The binder, a nanobody, covers a surface of helices, strands and connecting loops on a thioredoxin domain-containing protein from Diaporthales fungi. All structures and outcomes here come from computer prediction, and none has been tested in the laboratory.

Target sequence: MASEDPKAVANSIAAQAAATQIPHFLYVAASIINGRSWCGDCRNAEPLIQKHFPSGSEPQRLTVQYAGDPATWRNAKNPWRKFGVTALPTLFKVTPDGNWSKLVEGEVYDVEKLERFVASNESRL

Starting binder: QVQLQESGGGLVQPGGSLRLSCAASGRSIYGQLMGWFRQAPGKGREFVASINELLNLTDYTDSVKGRFTISRDNAKNTMYLQMNNLKPEDTATYYCARISELSDSYTESNADHWGQGTQVTVSS

Computed backbone of the complex, before any changes:
């Protein structure tokens, strides 16, 4: 699987948010190995992510990126670490006016924080 | 809308230092891509530096790398440009701006909100 350029992914997502006038999201998580995430926090977050971003929903608001297996994630040169992903999982949000925010690690599966984060329209006005 | 006001410009000798400030009001600049541009007489505005601290991104034009440092203070909603080892070619009006999208190479067309500018003059 080819590595995605985080800046290019972020630009694409921001453009989609601007075009659709709703927030878009980028979920960066541990890679799946033998059908299972190697990261416990990612496993805890997965059901909530699926609840808020069901497969096949329109418009598509979620982009998922995998930061690699454990060795790849531990490498300080990992592109996602350089992009501001300090822990897994990280859920980014970009509003139509280009504002970014994020939830990190355990915050991603904090039910109330996630609900508020996904529902919030911080690009008002 | 964000409103931007630069300050901290002045006259300085080569080798000197200045710190520019960009006070923002109206909206928080946290999570936005912000930058500094400069315009020498008879030229267009050229990119100097940019920051999006939430995404851990900073960029500098080659001629200022190692001499200039961009930063921000979230509590004051203010962006800074620390300029060290100033040279005559750094003489320009400096503008802070909001940059509308991420790029590997920035031009003035990438900015959609501008401050009024502050003059930096480096002469012996």

Residues are numbered sequentially along each chain, not by an antibody scheme. Substitutions are always in the binder, and each design is compared with the parent sequence, the best so far.

What happens on changing leucine 57 to phenylalanine and serine 103 to aspartate? The leucine rests against target Phe83, and the serine has a backbone hydrogen bond with target Lys7. This design scores below the starting sequence. It has no reliable modelled placement, so the cause is unclear.

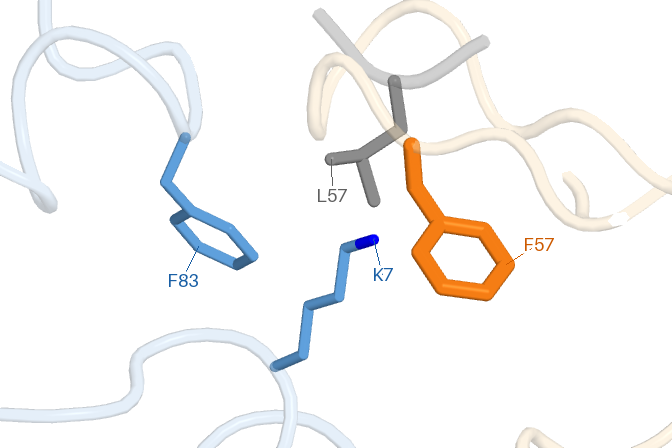
Leucine 57 to phenylalanine, with the old side chain gray, the new one orange, and target Lys7 and Phe83 blue. The close-ups each come from a single predicted structure, whose polar contacts are dashed; some don't hold up in repeat predictions, and the text doesn't count them.

What about tyrosine 30 to threonine with leucine 102 to phenylalanine? The tyrosine grazes target Asn99, while the leucine, in CDR3, makes a backbone hydrogen bond with target Asn11. The design comes out far ahead in the prediction and becomes the parent sequence.

Binder Phe102 keeps that bond and nestles among target Lys7, Ala10, Asn11, Phe83 and Trp100, while binder Leu55 trades target Trp100 for Gly84. The threonine still only grazes target Asn99. The gain therefore probably comes from a flat, nonpolar ring of suitable size meeting the target's aromatic side chains, though neither substitution is tested alone.

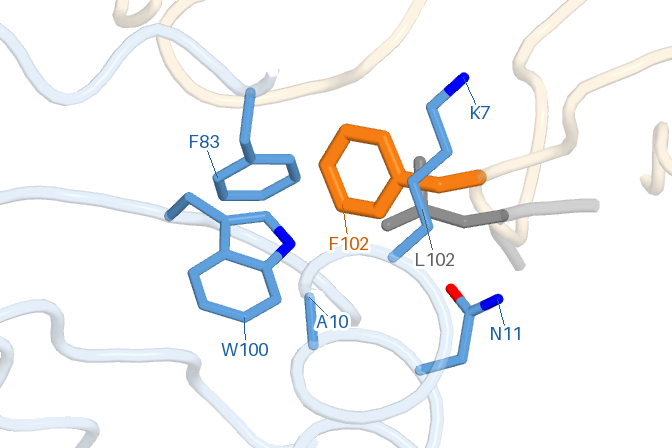
Leucine 102 to phenylalanine, with target Lys7, Ala10, Asn11, Phe83 and Trp100.

How do serine 28 to histidine, leucine 55 to glycine and aspartate 104 to tyrosine fare? The serine has no stable contact, and the leucine lies against target Phe83, Gly84 and Phe92. The aspartate forms a salt bridge with target Lys7, though it sits near the like charge of target Asp5. Predicted binding is much weaker. The placement is uncertain, but losing a nonpolar side chain and a charge pair could both contribute.

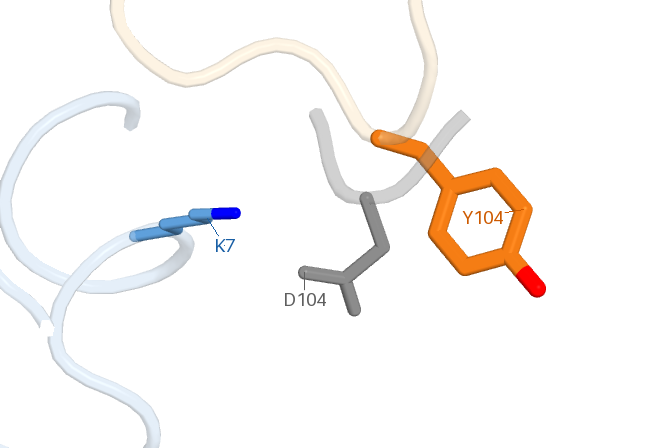
Aspartate 104 to tyrosine, overlaid on the parent's pose beside target Lys7.

What follows from leucine 55 to phenylalanine, phenylalanine 102 to leucine and aspartate 104 to phenylalanine? The first two residues both touch target Phe83, and the third pairs with target Lys7. This design scores far below the parent sequence and cannot be placed reliably. Rings added elsewhere apparently do not make up for the ring and charge removed.

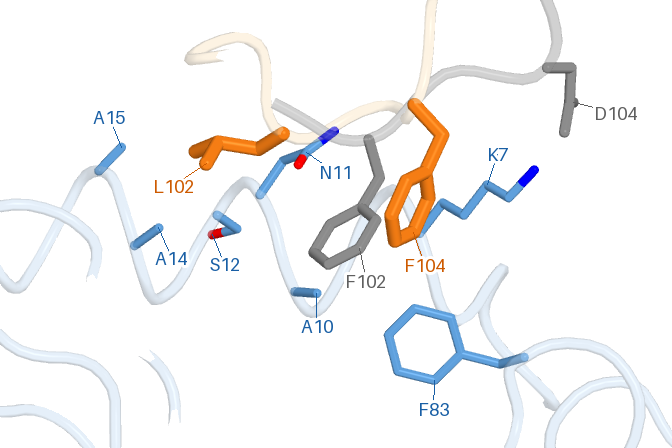
Phenylalanine 102 to leucine and aspartate 104 to phenylalanine, overlaid on the parent's pose near target Lys7, Asn11 and Phe83.

Where do arginine 27 to glutamine and glutamate 101 to isoleucine lead? The arginine, in CDR1, forms a salt bridge with target Asp97, and the glutamate brushes target Asn11. The design falls far behind in the prediction. No dependable structure emerges, but neutral glutamine cannot keep the salt bridge, a plausible cost.

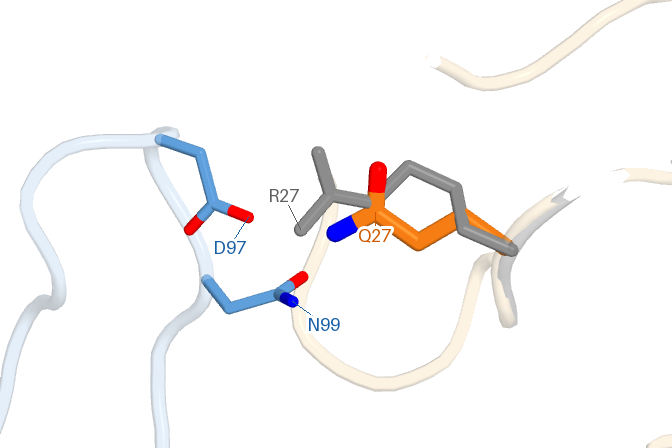
Arginine 27 to glutamine, overlaid on the parent's pose near target Asp97 and Asn99.

What is the effect of serine 28 to alanine, arginine 98 to serine and aspartate 104 to proline? The original serine has no regular partner, the arginine hydrogen-bonds to the backbone of target Asp97, and the aspartate pairs with target Lys7. The design is predicted to bind much more weakly. Its position is unresolved; lost polar contacts or a loop constrained by proline might be responsible.

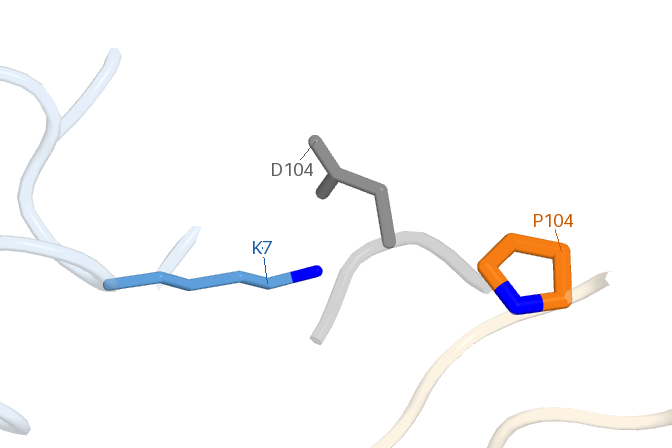
Aspartate 104 to proline, overlaid on the parent's pose beside target Lys7.

How does the binder respond to serine 28 to threonine, phenylalanine 102 to leucine and serine 103 to tyrosine? Binder Ser28 has no steady contact, Phe102 reaches target Phe83 and Trp100, and binder Ser103 has a backbone bond with target Lys7. The result scores far below the parent sequence.

The backbone bonds survive, and the threonine skims target Asn99 and Leu125. Binder Leu55 swaps target Gly84 for Trp100, while the new leucine packs only against target Lys7. That thinner packing at binder position 102 is the likeliest cause.

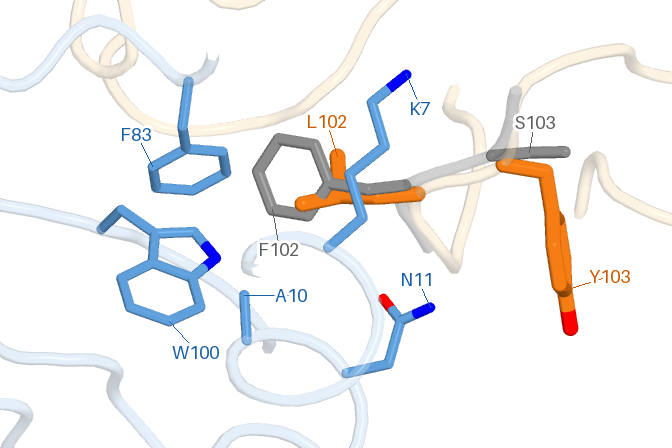
Phenylalanine 102 to leucine and serine 103 to tyrosine, with target Lys7, Asn11, Phe83 and Trp100.

What if glycine 31 to asparagine accompanies phenylalanine 102 to leucine? The glycine bonds backbone to backbone with target Trp100, which the phenylalanine also touches. In the prediction, this pair comes out far behind. The asparagine preserves the bond, and the leucine reaches target Lys7 and Phe83 but lacks the ring's packing with Ala10, Asn11 and Trp100. Binder Leu55 also leaves target Gly84. Again, leucine seems to fill the ring's space poorly.

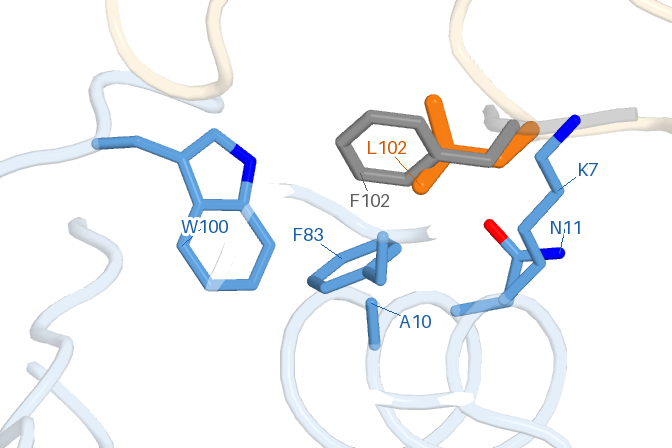
Phenylalanine 102 to leucine, with target Lys7, Ala10, Asn11, Phe83 and Trp100.

What comes of threonine 30 to tyrosine, asparagine 52 to histidine and asparagine 110 to glutamate? The threonine lightly touches target Asn99, and neither asparagine has a lasting contact. This design is predicted to bind more tightly, and all three substitutions pass into the parent sequence.

Binder His52, in CDR2, now leans against target Trp100, while the tyrosine and glutamate have no steady target partners. Binder Gln32 loses its hydrogen bond to target Asn99, and binder Leu55 its contact with target Gly84. The histidine ring meeting the tryptophan may outweigh these losses, although its effect is not isolated.

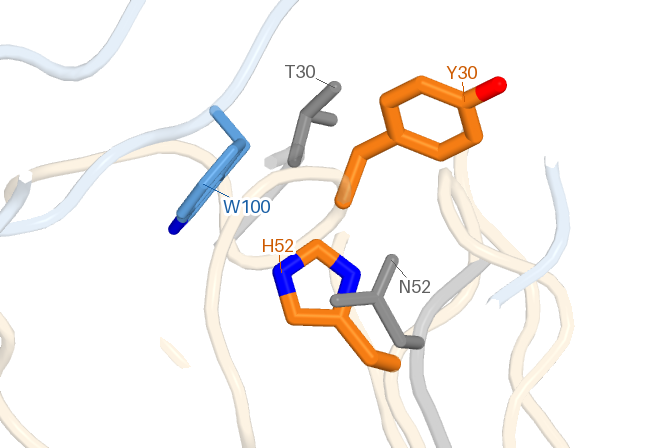
Threonine 30 to tyrosine and asparagine 52 to histidine, with target Trp100.

How do arginine 27 to glycine and leucine 54 to glycine compare? In this parent, the arginine forms salt bridges with target Asp97 and Glu122 and bonds to the backbone of target Ser123. The leucine lies across target Phe92, Trp100, Ser101 and Lys102. The design scores far below its parent.

Binder Gly27 has no stable contact, and Gly54 scarcely reaches target Lys102. Binder Gln32 stops packing against target Asn99, and binder Leu55 shifts from target Phe83 to Trp100. Removing the side chains probably costs both charge pairing and nonpolar burial.

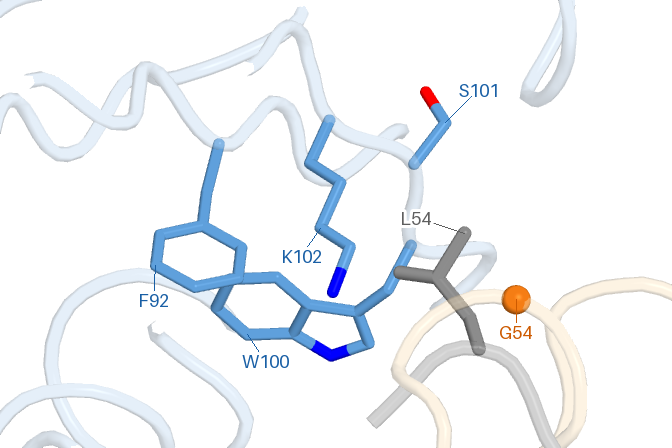
Leucine 54 to glycine, with target Phe92, Trp100, Ser101 and Lys102.

What results from leucine 54 to tyrosine, leucine 55 to phenylalanine and phenylalanine 102 to serine? Together, the original residues cover target Phe83, Phe92 and Trp100. Much weaker binding is predicted, with no trustworthy placement. The larger rings may crowd CDR2, while serine offers little nonpolar surface in CDR3.

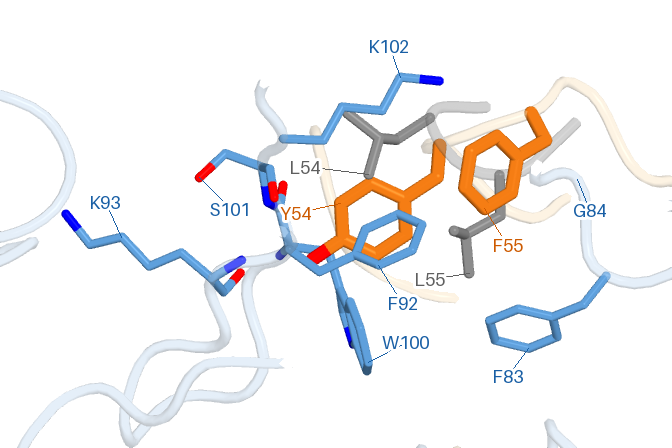
Leucine 54 to tyrosine and leucine 55 to phenylalanine, overlaid on the parent's pose near target Phe83, Phe92 and Trp100.

And glycine 31 to alanine, leucine 57 to tyrosine and glutamate 101 to aspartate? The glycine bonds to the backbone of target Trp100, the leucine meets target Phe83, and the glutamate grazes target Asn11. The prediction puts this design far behind, without settling where it sits. As with phenylalanine earlier, a ring at binder position 57 may be too bulky, but accompanying substitutions cloud both cases.

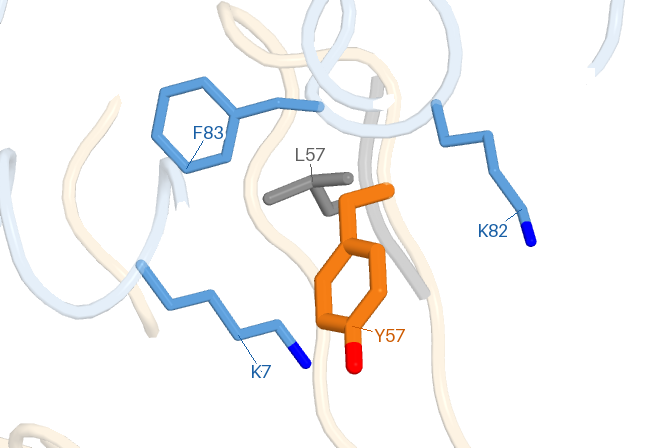
Leucine 57 to tyrosine, overlaid on the parent's pose near target Lys7, Lys82 and Phe83.

What do arginine 27 to tyrosine, leucine 54 to valine and leucine 55 to valine do? The arginine pairs with target Asp97 and Glu122, and both leucines touch target Phe92. This combination scores far below the parent sequence. Its contacts are uncertain, but tyrosine lacks the positive charge and the valines may have too little reach.

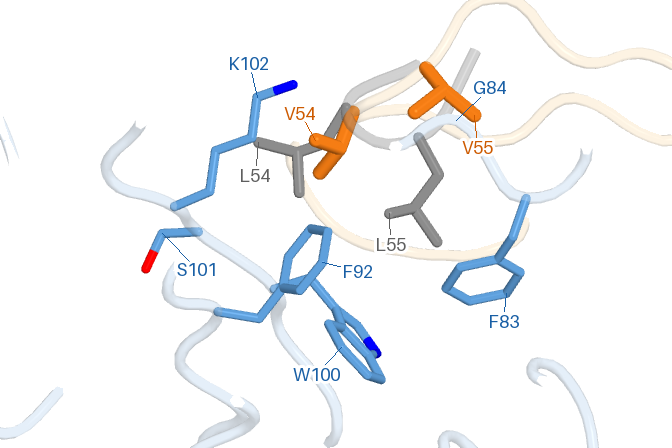
Leucine 54 to valine and leucine 55 to valine, overlaid on the parent's pose near target Phe83, Phe92 and Trp100.

How does glutamate 101 to serine with phenylalanine 102 to glutamine turn out? The glutamate brushes target Asn11, and the phenylalanine sits between that residue's helix and target Phe83 and Trp100. The design is predicted to bind far more weakly.

The binder shifts, leaving the new serine without steady contact and the glutamine just skimming target Ala14 and Ala15. Binder Ser103 loses its bond with target Lys7, though binder Leu55 gains target Trp100 and binder Asn56 bonds to the backbone of target Lys82. Polar glutamine probably cannot anchor the loop as the ring does.

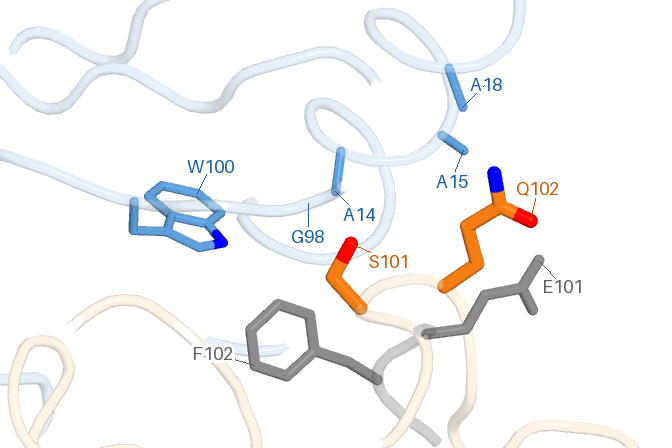
Phenylalanine 102 to glutamine and glutamate 101 to serine, with the parent overlaid on the new pose near target Ala14, Ala15 and Trp100.

What happens with arginine 27 to glycine and arginine 98 to proline? Both arginines engage target Asp97, the first at its charged side chain and the second at its backbone. The design comes out far behind in the prediction and has no credible placement. It probably loses its hold on that acidic loop, and proline may also distort the base of CDR3.

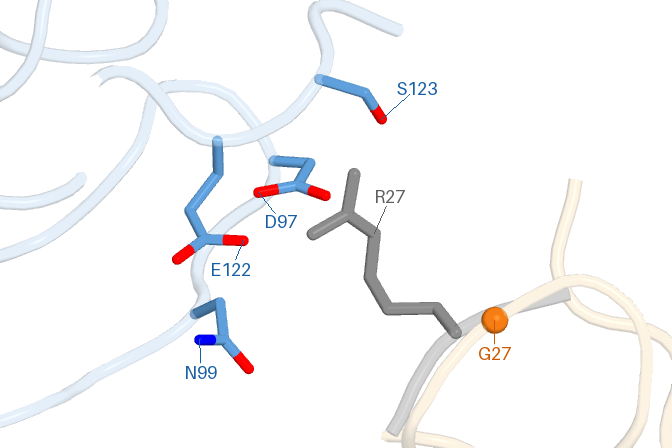
Arginine 27 to glycine, overlaid on the parent's pose near target Asp97, Glu122 and Ser123.

What about leucine 54 to isoleucine, leucine 55 to asparagine and glutamate 101 to tyrosine? The leucines cover the target's aromatic patch around Phe92, while the glutamate hardly meets target Asn11. The design scores far below the parent sequence. No reliable contacts explain this, although polar asparagine seems a poor partner for nonpolar rings.

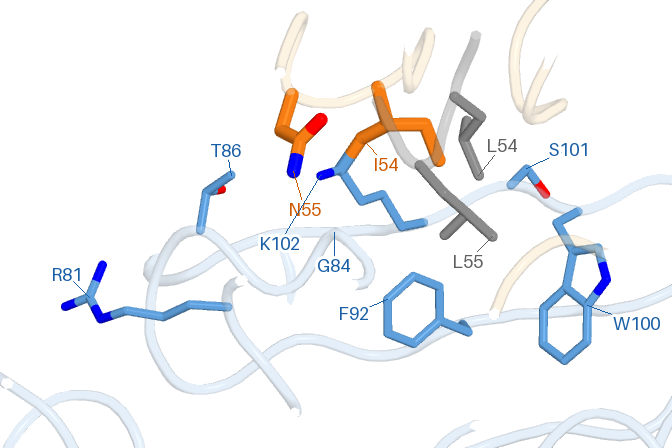
Leucine 54 to isoleucine and leucine 55 to asparagine, with target Gly84, Phe92 and Trp100.

How do glutamine 32 to asparagine, histidine 52 to leucine and phenylalanine 102 to glutamate fare? The glutamine rests on target Asn99, and both rings touch target Trp100. Binding is expected to be much weaker, and the arrangement is unresolved. Putting a negative charge in the phenylalanine's largely nonpolar site is one plausible penalty.

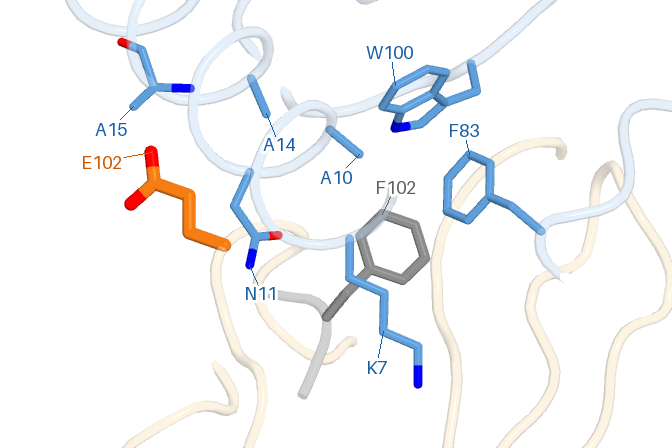
Phenylalanine 102 to glutamate, overlaid on the parent's pose near target Lys7, Ala10, Phe83 and Trp100.

What follows from glycine 31 to alanine, leucine 57 to phenylalanine and phenylalanine 102 to tryptophan? The glycine shares a backbone bond with target Trp100, and the other two residues contact target Phe83. This design lands far behind in the prediction, with no dependable placement. Every substitution adds bulk, so crowding is possible, but none can be singled out.

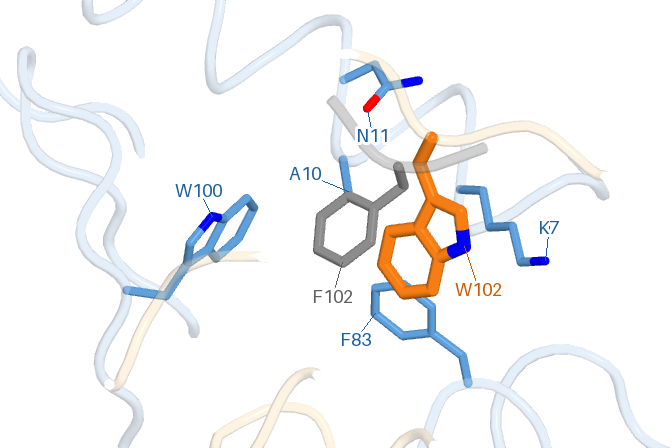
Phenylalanine 102 to tryptophan, with target Lys7, Ala10, Asn11, Phe83 and Trp100.

The best design overall carries asparagine 52 to histidine, leucine 102 to phenylalanine and asparagine 110 to glutamate, with binder Tyr30 restored. It scores far above the start, and its interface is predicted with confidence.

Final binder: QVQLQESGGGLVQPGGSLRLSCAASGRSIYGQLMGWFRQAPGKGREFVASIHELLNLTDYTDSVKGRFTISRDNAKNTMYLQMNNLKPEDTATYYCARISEFSDSYTESEADHWGQGTQVTVSS

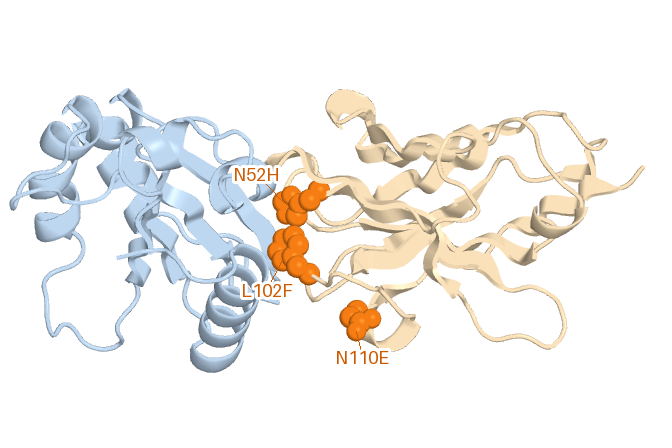
The whole final complex, with the target pale blue, the binder pale orange, and side chains that differ from the start as orange spheres.

The predictions favor a binder that covers target Phe83, Phe92 and Trp100 with closely fitting, mostly nonpolar side chains. On the binder, that means phenylalanine at 102, leucines at 54, 55 and 57, and probably histidine at 52. Around this core they favor complementary polar groups: binder Arg27 facing target Asp97 and Glu122, binder Arg98 at the backbone of target Asp97, and binder Asp104 facing target Lys7. Binder Gln32 rests on target Asn99, and backbone hydrogen bonds at binder Gly31, Phe102 and Ser103 complete the interface.

Because substitutions always come in groups, each preference is an inference. With that caution, the predictions argue against removing those charges, shrinking the CDR2 leucines or making them polar or aromatic, and replacing binder Phe102 with something smaller, more polar or bulkier.